# Antibody variants against Clavibacter pyridoxamine 5'-phosphate oxidase

The target is pyridoxamine 5'-phosphate oxidase from Clavibacter: MTREGSTEYLTPEQCLALLRQRSVGRMAFVADGRIELFPVDYAVVAGAIRIHNSGGTKQAAFDRGQDVVFEVDEPGPIETWSVVVRGVARLVPDGAPAAPRLAPASTDLGRSHRVEIARVVMTGRLFGAPQHPVPVAPVHPVA

The starting antibody Fv, with VH and VL each numbered sequentially: VH: QVQLVQSGAEVKKPGASVKVSCKAFGYTFTDADIHWVRQAPGQGLEWVGWINPEDGETNYAQKFQGRVTMTRDTSISTAYMELSRLRSDDTAVYYCARVDELDPENEIWGQGTMVTVSS VL: DIQMTQSPSSVSASVGDRVTIACRASESILGFLNWYQQRPGKAPQLLIYAADTLASGVPSRFSGSGSGTDFTLTINSLQPEDFATYYCQQFFSSSRTFGGGTKLEIK

Backbone model:
């Protein structure tokens, strides 16, 4: 990662570190020809992103694997970061290891939903001091 | 079980090169990066670089740029670190470590390879 | 390169004590700092990832905290097996750097 100008690109390891610091993100996908976008609770589990308490997200959308975009960001007084994850969301098989607690309890609308995003490609950005020149090319370009 | 097994100790003269191997067992070799770290006798840890075994991409510490080459052979699940133009201050134990960018909490280290550089 | 300064360089403590080890970065590294434990004659092992996340199998008596430039590793209720050298490592820049280490000796 290079630290110059207003934007730096994050490595996958750094992206994962930032994702572990939060528990709420946004997940988007195409269903019935329309773009859907939902806030979701999540945790990082064994190199994947596990979704819980999605507020009634229909499980049928994920039976056969669903291309998704997942995003988390954190604005800050000095630096802001965002991580965009692209991957395939699927229902977690019965008997999979229990995920760590994802978020403080909220009223569950029914049965717990377990969706996991796999085959992830992560793109992370760090926005810093705005007075610097445009940054030089990063060591690891964004895919 | 997951493990990394490194080649045996080496004794080299100044100006020579050394190539240390790191063979992976118990996991899909291309799924995680291999990092190299050295430790001179009685000293701290020093990061040398990493290689992505899937595509062979590398990143080296600036101190070693131009002297280190990291490669791999996916057919035998083995990573290599070659250090050229050796000098006495390259005497160290060289470790490889498996670092999965998607699961960094489960890091596995090789046993270390002693490289001694003396006249 | 980002310089990582550890303090103290060594510490003596008794079983059951609480020990705190400090690591300071020469510039902000956000939370991109790891802690490693190295027992005598052994390879290092990851202890804490990204300032505060315990590595797999690490006992809960270990904890990490900090962000920016100042970080701490705390061992609550020191055990005999905790006799080791502890290293911090930043992964903020592409050229990673370790701290100089803190040797923990048990009285």
């Amino acid at each position: 990662m290079t630290r110059e100008g207003s934007t730096e690109y994050l490595t996958p390891e750094q992206c994962l570190a930032l994702l572990r610091q939060r528990s709420v993100g946004r997940m988007a996908f195409v269903a019935d020809g329309r773009i859907e976008l939902f806030p979701v609770d999540y945790a990082v589990v064994a190199g994947a992103i596990r979704i819980h308490n999605s507020g009634g997200t229909k499980q049928a959308a994920f039976d056969r694997g669903q291309d998704v975009v997942f995003e988390v960001d954190e604005p800050g007084p000095i630096e802001t970061w965002s991580v965009v994850v692209r991957g395939v969301a699927r229902l977690v098989p019965d008997g999979a290891p229990a995920a760590p607690r994802l978020a403080p309890a909220s009223t569950d609308l029914g049965r717990s939903h377990r969706v996991e995003i796999a085959r992830v490609v992560m793109t992370g950005r760090l926005f810093g001091a705005p007075q610097h020149p445009v940054p030089v090319a990063p060591v690891h370009p964004v895919a | 079980q997951v493990q990394l097994v490194q080649s045996g100790a080496e004794v080299k003269k100044p100006g020579a090169s050394v190539k240390v191997s790191c063979k992976a067992f118990g996991y899909t070799f291309t799924d995680a990066d291999i990092h190299w770290v050295r430790q001179a006798p009685g000293q701290g840890l020093e990061w040398v670089g990493w290689i992505n075994p899937e595509d062979g991409e590398t990143n080296y510490a600036q101190k070693f740029q131009g002297r280190v080459t990291m490669t791999r052979d996916t057919s035998i699940s083995t990573a290599y670190m070659e250090l050229s133009r050796l000098r006495s201050d390259d005497t160290a134990v060289y470790y490889c470590a498996r670092v999965d960018e998607l699961d960094p909490e489960n890091e596995i280290w090789g046993q270390g390879t002693m490289v001694t550089v003396s006249s | 390169d980002i310089q990582m300064t550890q303090s103290p360089s060594s510490v003596s403590a008794s079983v059951g004590d609480r020990v705190t080890i400090a690591c300071r970065a020469s510039e902000s590294i956000l939370g991109f700092l790891n802690w490693y434990q190295q027992r005598p004659g052994k390879a290092p092992q990851l202890l804490i990832y990204a300032a505060d996340t315990l590595a797999s199998g690490v006992p809960s008596r270990f904890s990490g905290s900090g962000s920016g430039t100042d970080f701490t590793l705390t061992i609550n209720s020191l055990q005999p097996e905790d006799f080791a050298t502890y290293y911090c490592q930043q992964f903020f820049s592409s050229s990673r750097t370790f701290g100089g280490g803190t040797k923990l000796e048990i009285k």

Every structure here is computed, and every outcome is a prediction rather than a measurement.

## VH W50→G, VL S28→D and VL F32→L

Problem: What happens when two aromatics shrink and a serine becomes acidic?

Solution: Predicted affinity is lower, so the start remains the working design. VL L32 keeps the phenylalanine's contacts with target Q14, A17 and L18 but loses L10. VL D28 retains a backbone hydrogen bond to target R3 but sits near the like-charged E79. VH position 50 makes no steady contact either way. The pose also shifts, and no single change can be blamed.

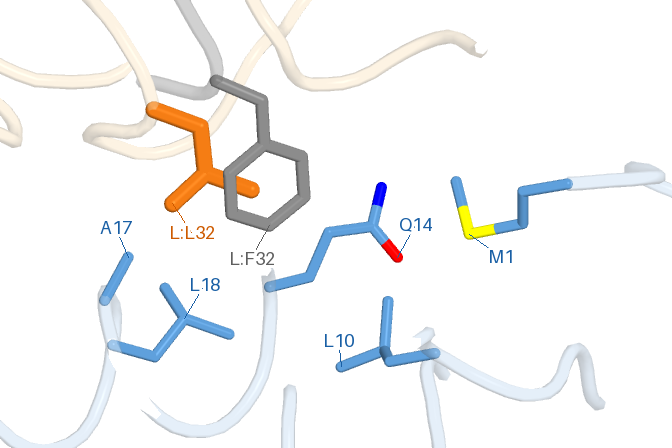
VL F32→L, with the old side chain gray, the new one orange, and target residues including L10, Q14, A17 and L18 blue. Each close-up shows one of several predicted models, with close polar atoms joined by dashes; only those that persist from model to model count as bonds in the text.

## VH E54→D, VH E57→K and VL S94→G

Problem: Does this trio, with its charge reversal, matter?

Solution: It is predicted to be neutral and is not kept. None of these positions steadily touches the target, before or after.

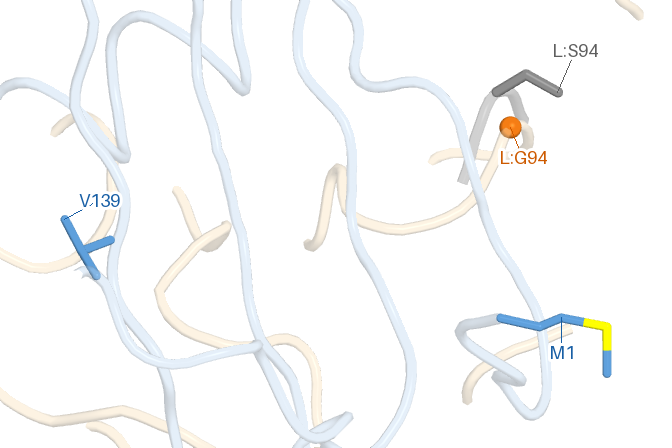
VL S94→G with target M1 and V139.

## VL F32→Q

Problem: How does an amide fare in place of this CDR-L1 ring?

Solution: The modelled interface deteriorates sharply, leaving no reliable pose. The phenylalanine lies against target L10, Q14, A17 and L18, a largely nonpolar patch that glutamine probably covers poorly.

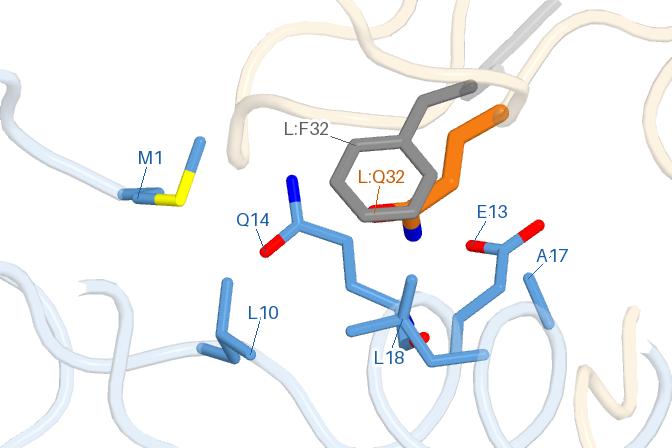
VL F32→Q, overlaid on the earlier pose, with target L10, Q14, A17 and L18.

## VH N59→M

Problem: What does a more hydrophobic residue do in CDR-H2?

Solution: Predicted affinity is about the same, and the working design stands. Neither asparagine nor methionine engages the target consistently.

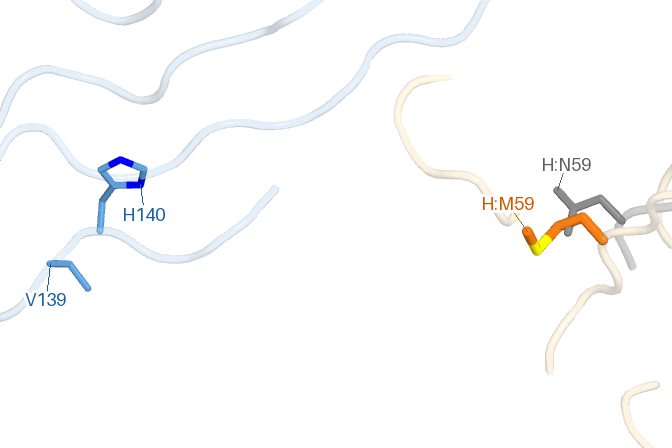
VH N59→M with target V139 and H140.

## VL F92→R

Problem: What if a CDR-L3 ring gives way to a positive charge?

Solution: The change is predicted to boost binding and joins the working design. Phenylalanine rests against target M1, R3 and L126. Arginine trades that packing for a salt bridge with target E8, while the backbone hydrogen bond to target Q14 persists. A long cationic side chain apparently suits this acidic neighbour.

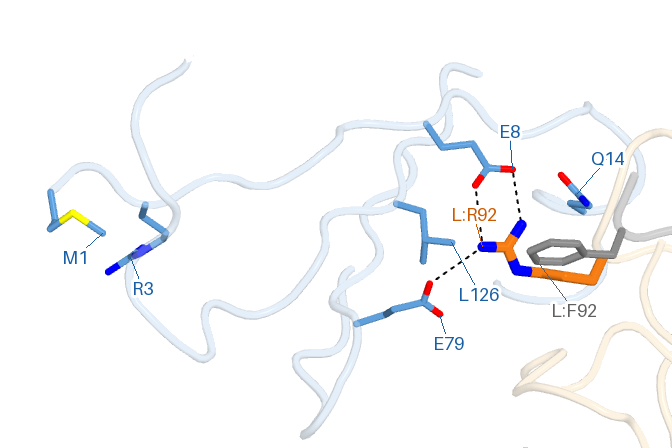
VL F92→R with target M1, R3, E8, Q14, E79 and L126.

## VL A50→L, F91→L and R92→K

Problem: How do two leucines and a shorter cation compare?

Solution: Together they are predicted to be strongly deleterious. In the working design, VL A50 and F91 both meet target A17, and VL R92 pairs with target E8. Leucine might crowd the first site and underfill the second, but the variant has no dependable pose to check.

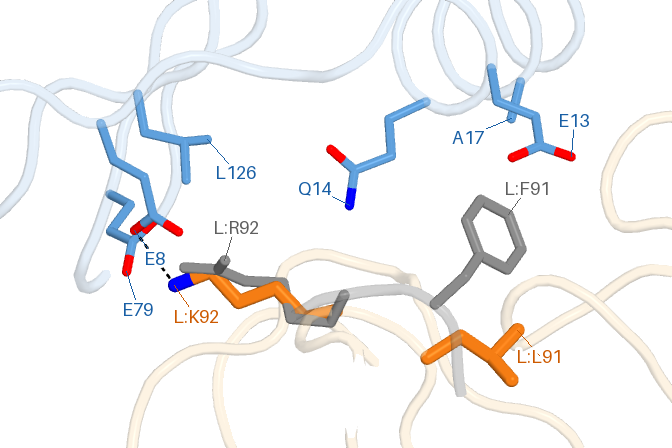
VL R92→K and F91→L with target E8, E13, Q14 and A17.

## VH L102→M, VL F32→Y and VL R96→K

Problem: What follows when each residue keeps its chemical class?

Solution: Predicted affinity is far lower, and the binder cannot be placed with confidence. Beforehand, VH L102 only grazes target L16, G47 and M122, VL F32 covers target Q14, A17 and L18, and VL R96 forms a salt bridge with target E13. An added hydroxyl or lysine's shorter reach could matter, but their effects are not separated.

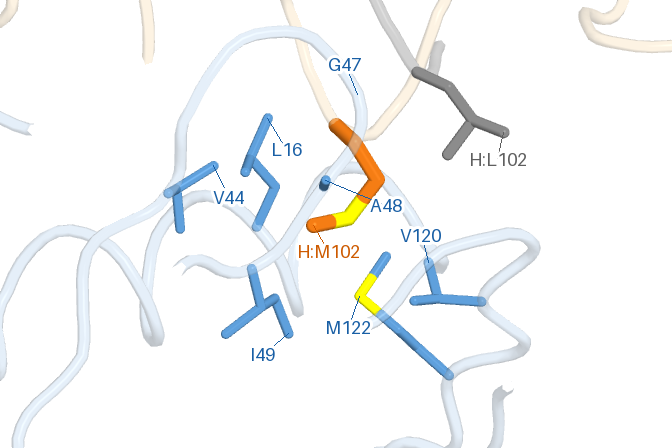
VH L102→M with target L16, G47, V120 and M122.

## VL F91→P

Problem: What does proline do at this CDR-L3 position?

Solution: It is predicted to diminish binding greatly, and no trustworthy pose emerges. Phenylalanine presses against target E13, Q14 and A17, and its backbone hydrogen-bonds to Q14. Proline removes the aromatic surface and may distort the loop.

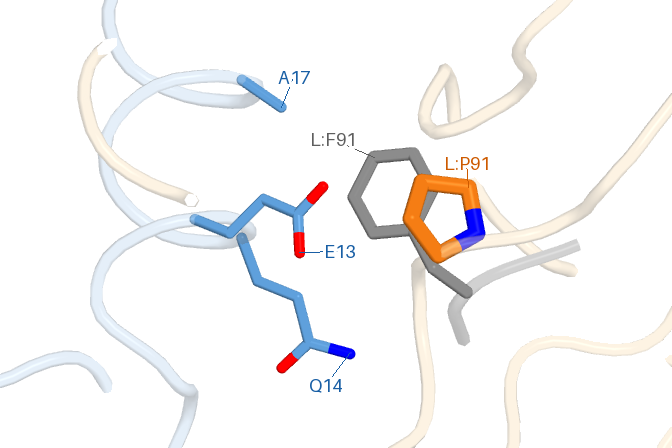
VL F91→P, overlaid on the earlier pose, with target E13, Q14 and A17.

## VH G56→A

Problem: Does one extra methyl group in CDR-H2 register?

Solution: The modelled interface is essentially unchanged, and glycine stays. Neither residue has a lasting target contact.

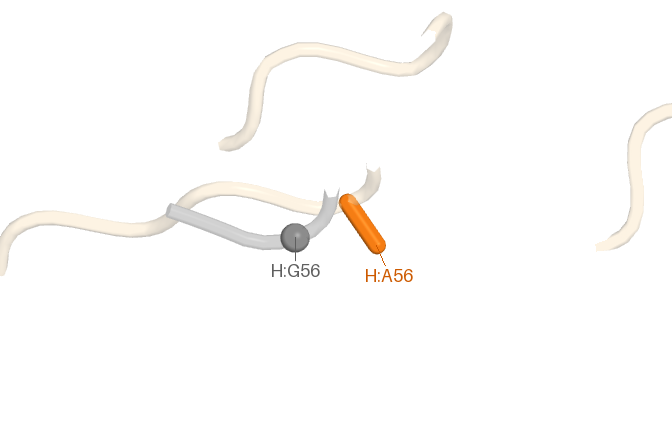
VH G56→A, with no target residue near enough to draw.

## VL F91→H

Problem: How does a smaller, polar ring compare with phenylalanine?

Solution: Predicted affinity is much lower, with no convincing pose. Histidine presumably cannot reproduce the packing along target helix residues E13, Q14 and A17, so aromaticity alone seems insufficient.

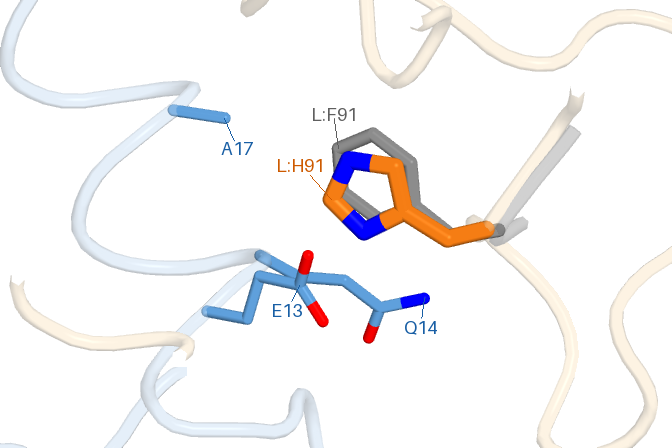
VL F91→H, overlaid on the earlier pose, with target E13, Q14 and A17.

## VL S93→G

Problem: What comes of removing the side chain beside VL R92?

Solution: This change is predicted to be neutral and is set aside. Although its loop binds the target in the model, this position has no regular partner as serine or glycine.

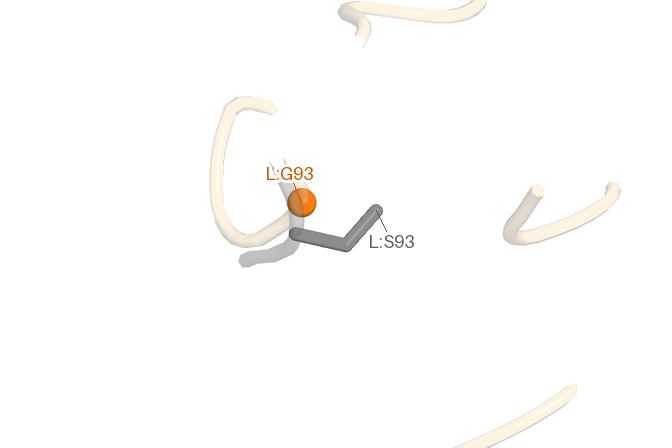
VL S93→G, with no target residue within drawing range.

## VH E101→H, VH L102→I and VL F32→H

Problem: What do two histidines and an isoleucine bring?

Solution: The modelled interface deteriorates severely. VH H101 keeps target E13 but loses P12. VH I102 replaces leucine's glancing contacts with packing against target G47 and a backbone hydrogen bond to R20. VL H32 gains a hydrogen bond to the target Q14 backbone but loses A17. Elsewhere, VH E105 loses its salt bridge to target R20. The new bonds apparently do not repay the losses.

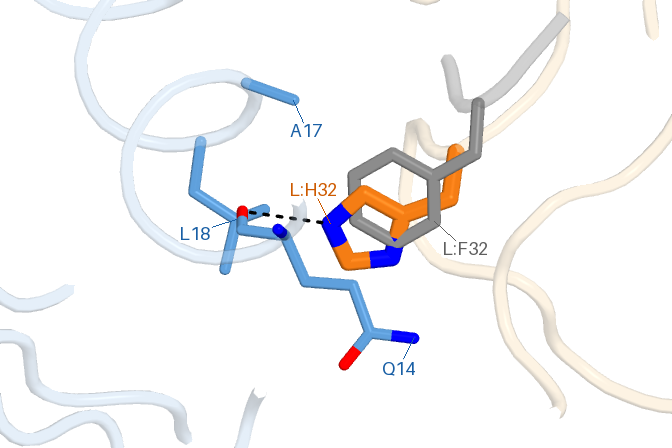
VL F32→H with target Q14, A17 and L18.

## VL F91→L

Problem: How does leucine fare here on its own?

Solution: It is predicted to be highly deleterious. The backbone hydrogen bond to target Q14 survives, but packing against E13, Q14 and A17 disappears, and VL Y49 also loses its packing with target A17. Hydrophobicity without a broad, flat ring seems inadequate. This change could by itself account for the earlier result with two leucines.

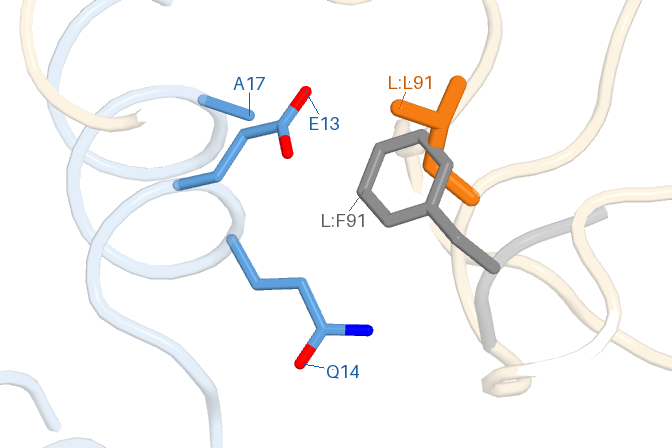
VL F91→L with target E13, Q14 and A17.

## VH E101→W, VL L30→S and VL A50→W

Problem: What if two side chains grow while another shrinks?

Solution: The variant is predicted to diminish binding steeply, and its placement is uncertain. In the working design, VH E101 contacts target P12 and E13, VL L30 meets target L126, and VL A50 meets target A17. Tryptophans may crowd the helix while serine gives up nonpolar contact, though none is tested alone.

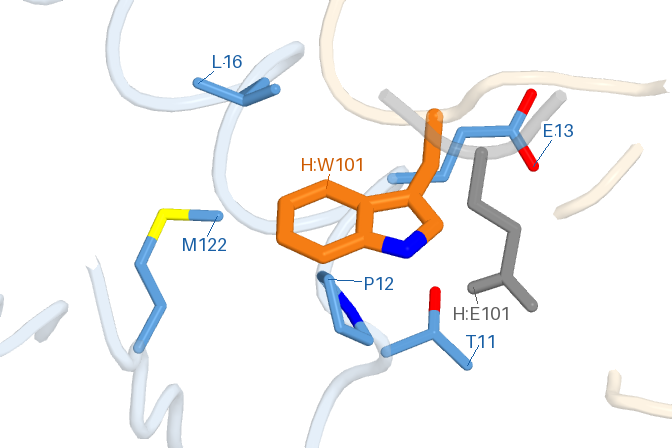
VH E101→W with target T11, P12, E13 and L16.

## VH D103→H, VL G31→P and VL F91→Y

Problem: What do histidine, proline and tyrosine do across three loops?

Solution: The modelled interface improves, and all three enter the working design. VH H103 rests on target A46, where aspartate has no steady contact. VL G31 merely brushes target Q21, whereas proline packs against A17, L18 and Q21, perhaps also stiffening its loop. VL Y91 loses target A17 but keeps the packing with E13 and Q14 and the backbone hydrogen bond. Target R20 exchanges its salt bridge with VH E105 for a hydrogen bond with VL Y49 and packing with VL T53. The credit belongs to the combination.

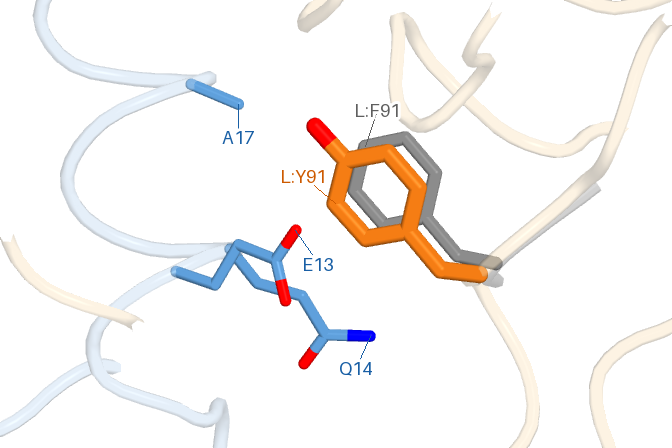
VL F91→Y with target E13, Q14 and A17.

## The resulting design

The best design carries VH D103→H with VL G31→P, F91→Y and F92→R. Its predicted affinity is far higher than the start's, with moderate confidence in the modelled interface.

Its sequence is: VH: QVQLVQSGAEVKKPGASVKVSCKAFGYTFTDADIHWVRQAPGQGLEWVGWINPEDGETNYAQKFQGRVTMTRDTSISTAYMELSRLRSDDTAVYYCARVDELHPENEIWGQGTMVTVSS VL: DIQMTQSPSSVSASVGDRVTIACRASESILPFLNWYQQRPGKAPQLLIYAADTLASGVPSRFSGSGSGTDFTLTINSLQPEDFATYYCQQYRSSSRTFGGGTKLEIK

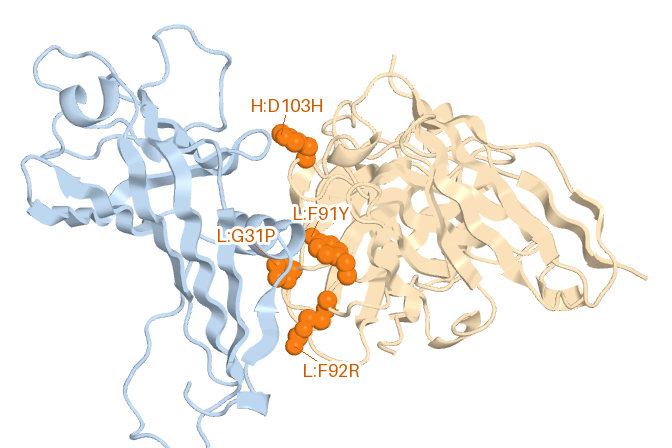
The final complex, with the target pale blue, the binder pale orange, and side chains that differ from the start as orange spheres.

## What does this target want from a binder?

The predictions favor close packing along the target helix from P12 to Q21. That means phenylalanine at VL 32 and a six-membered aromatic ring, phenylalanine or tyrosine, at VL 91. Proline at VL 31 and histidine at VH 103 add contacts, though they are supported only together with VL Y91.

They also favor positive charge facing the target's acids. In the best design, VL R92 pairs with target E8 and E79, and VL R96 with target E13.

The models argue against glutamine at VL 32 and proline, histidine or leucine at VL 91. Bulk at VL 50, other replacements at VL 32 and lysine for either arginine are suspect, but appear only in combinations. Changes confined to positions without steady target contact make little predicted difference.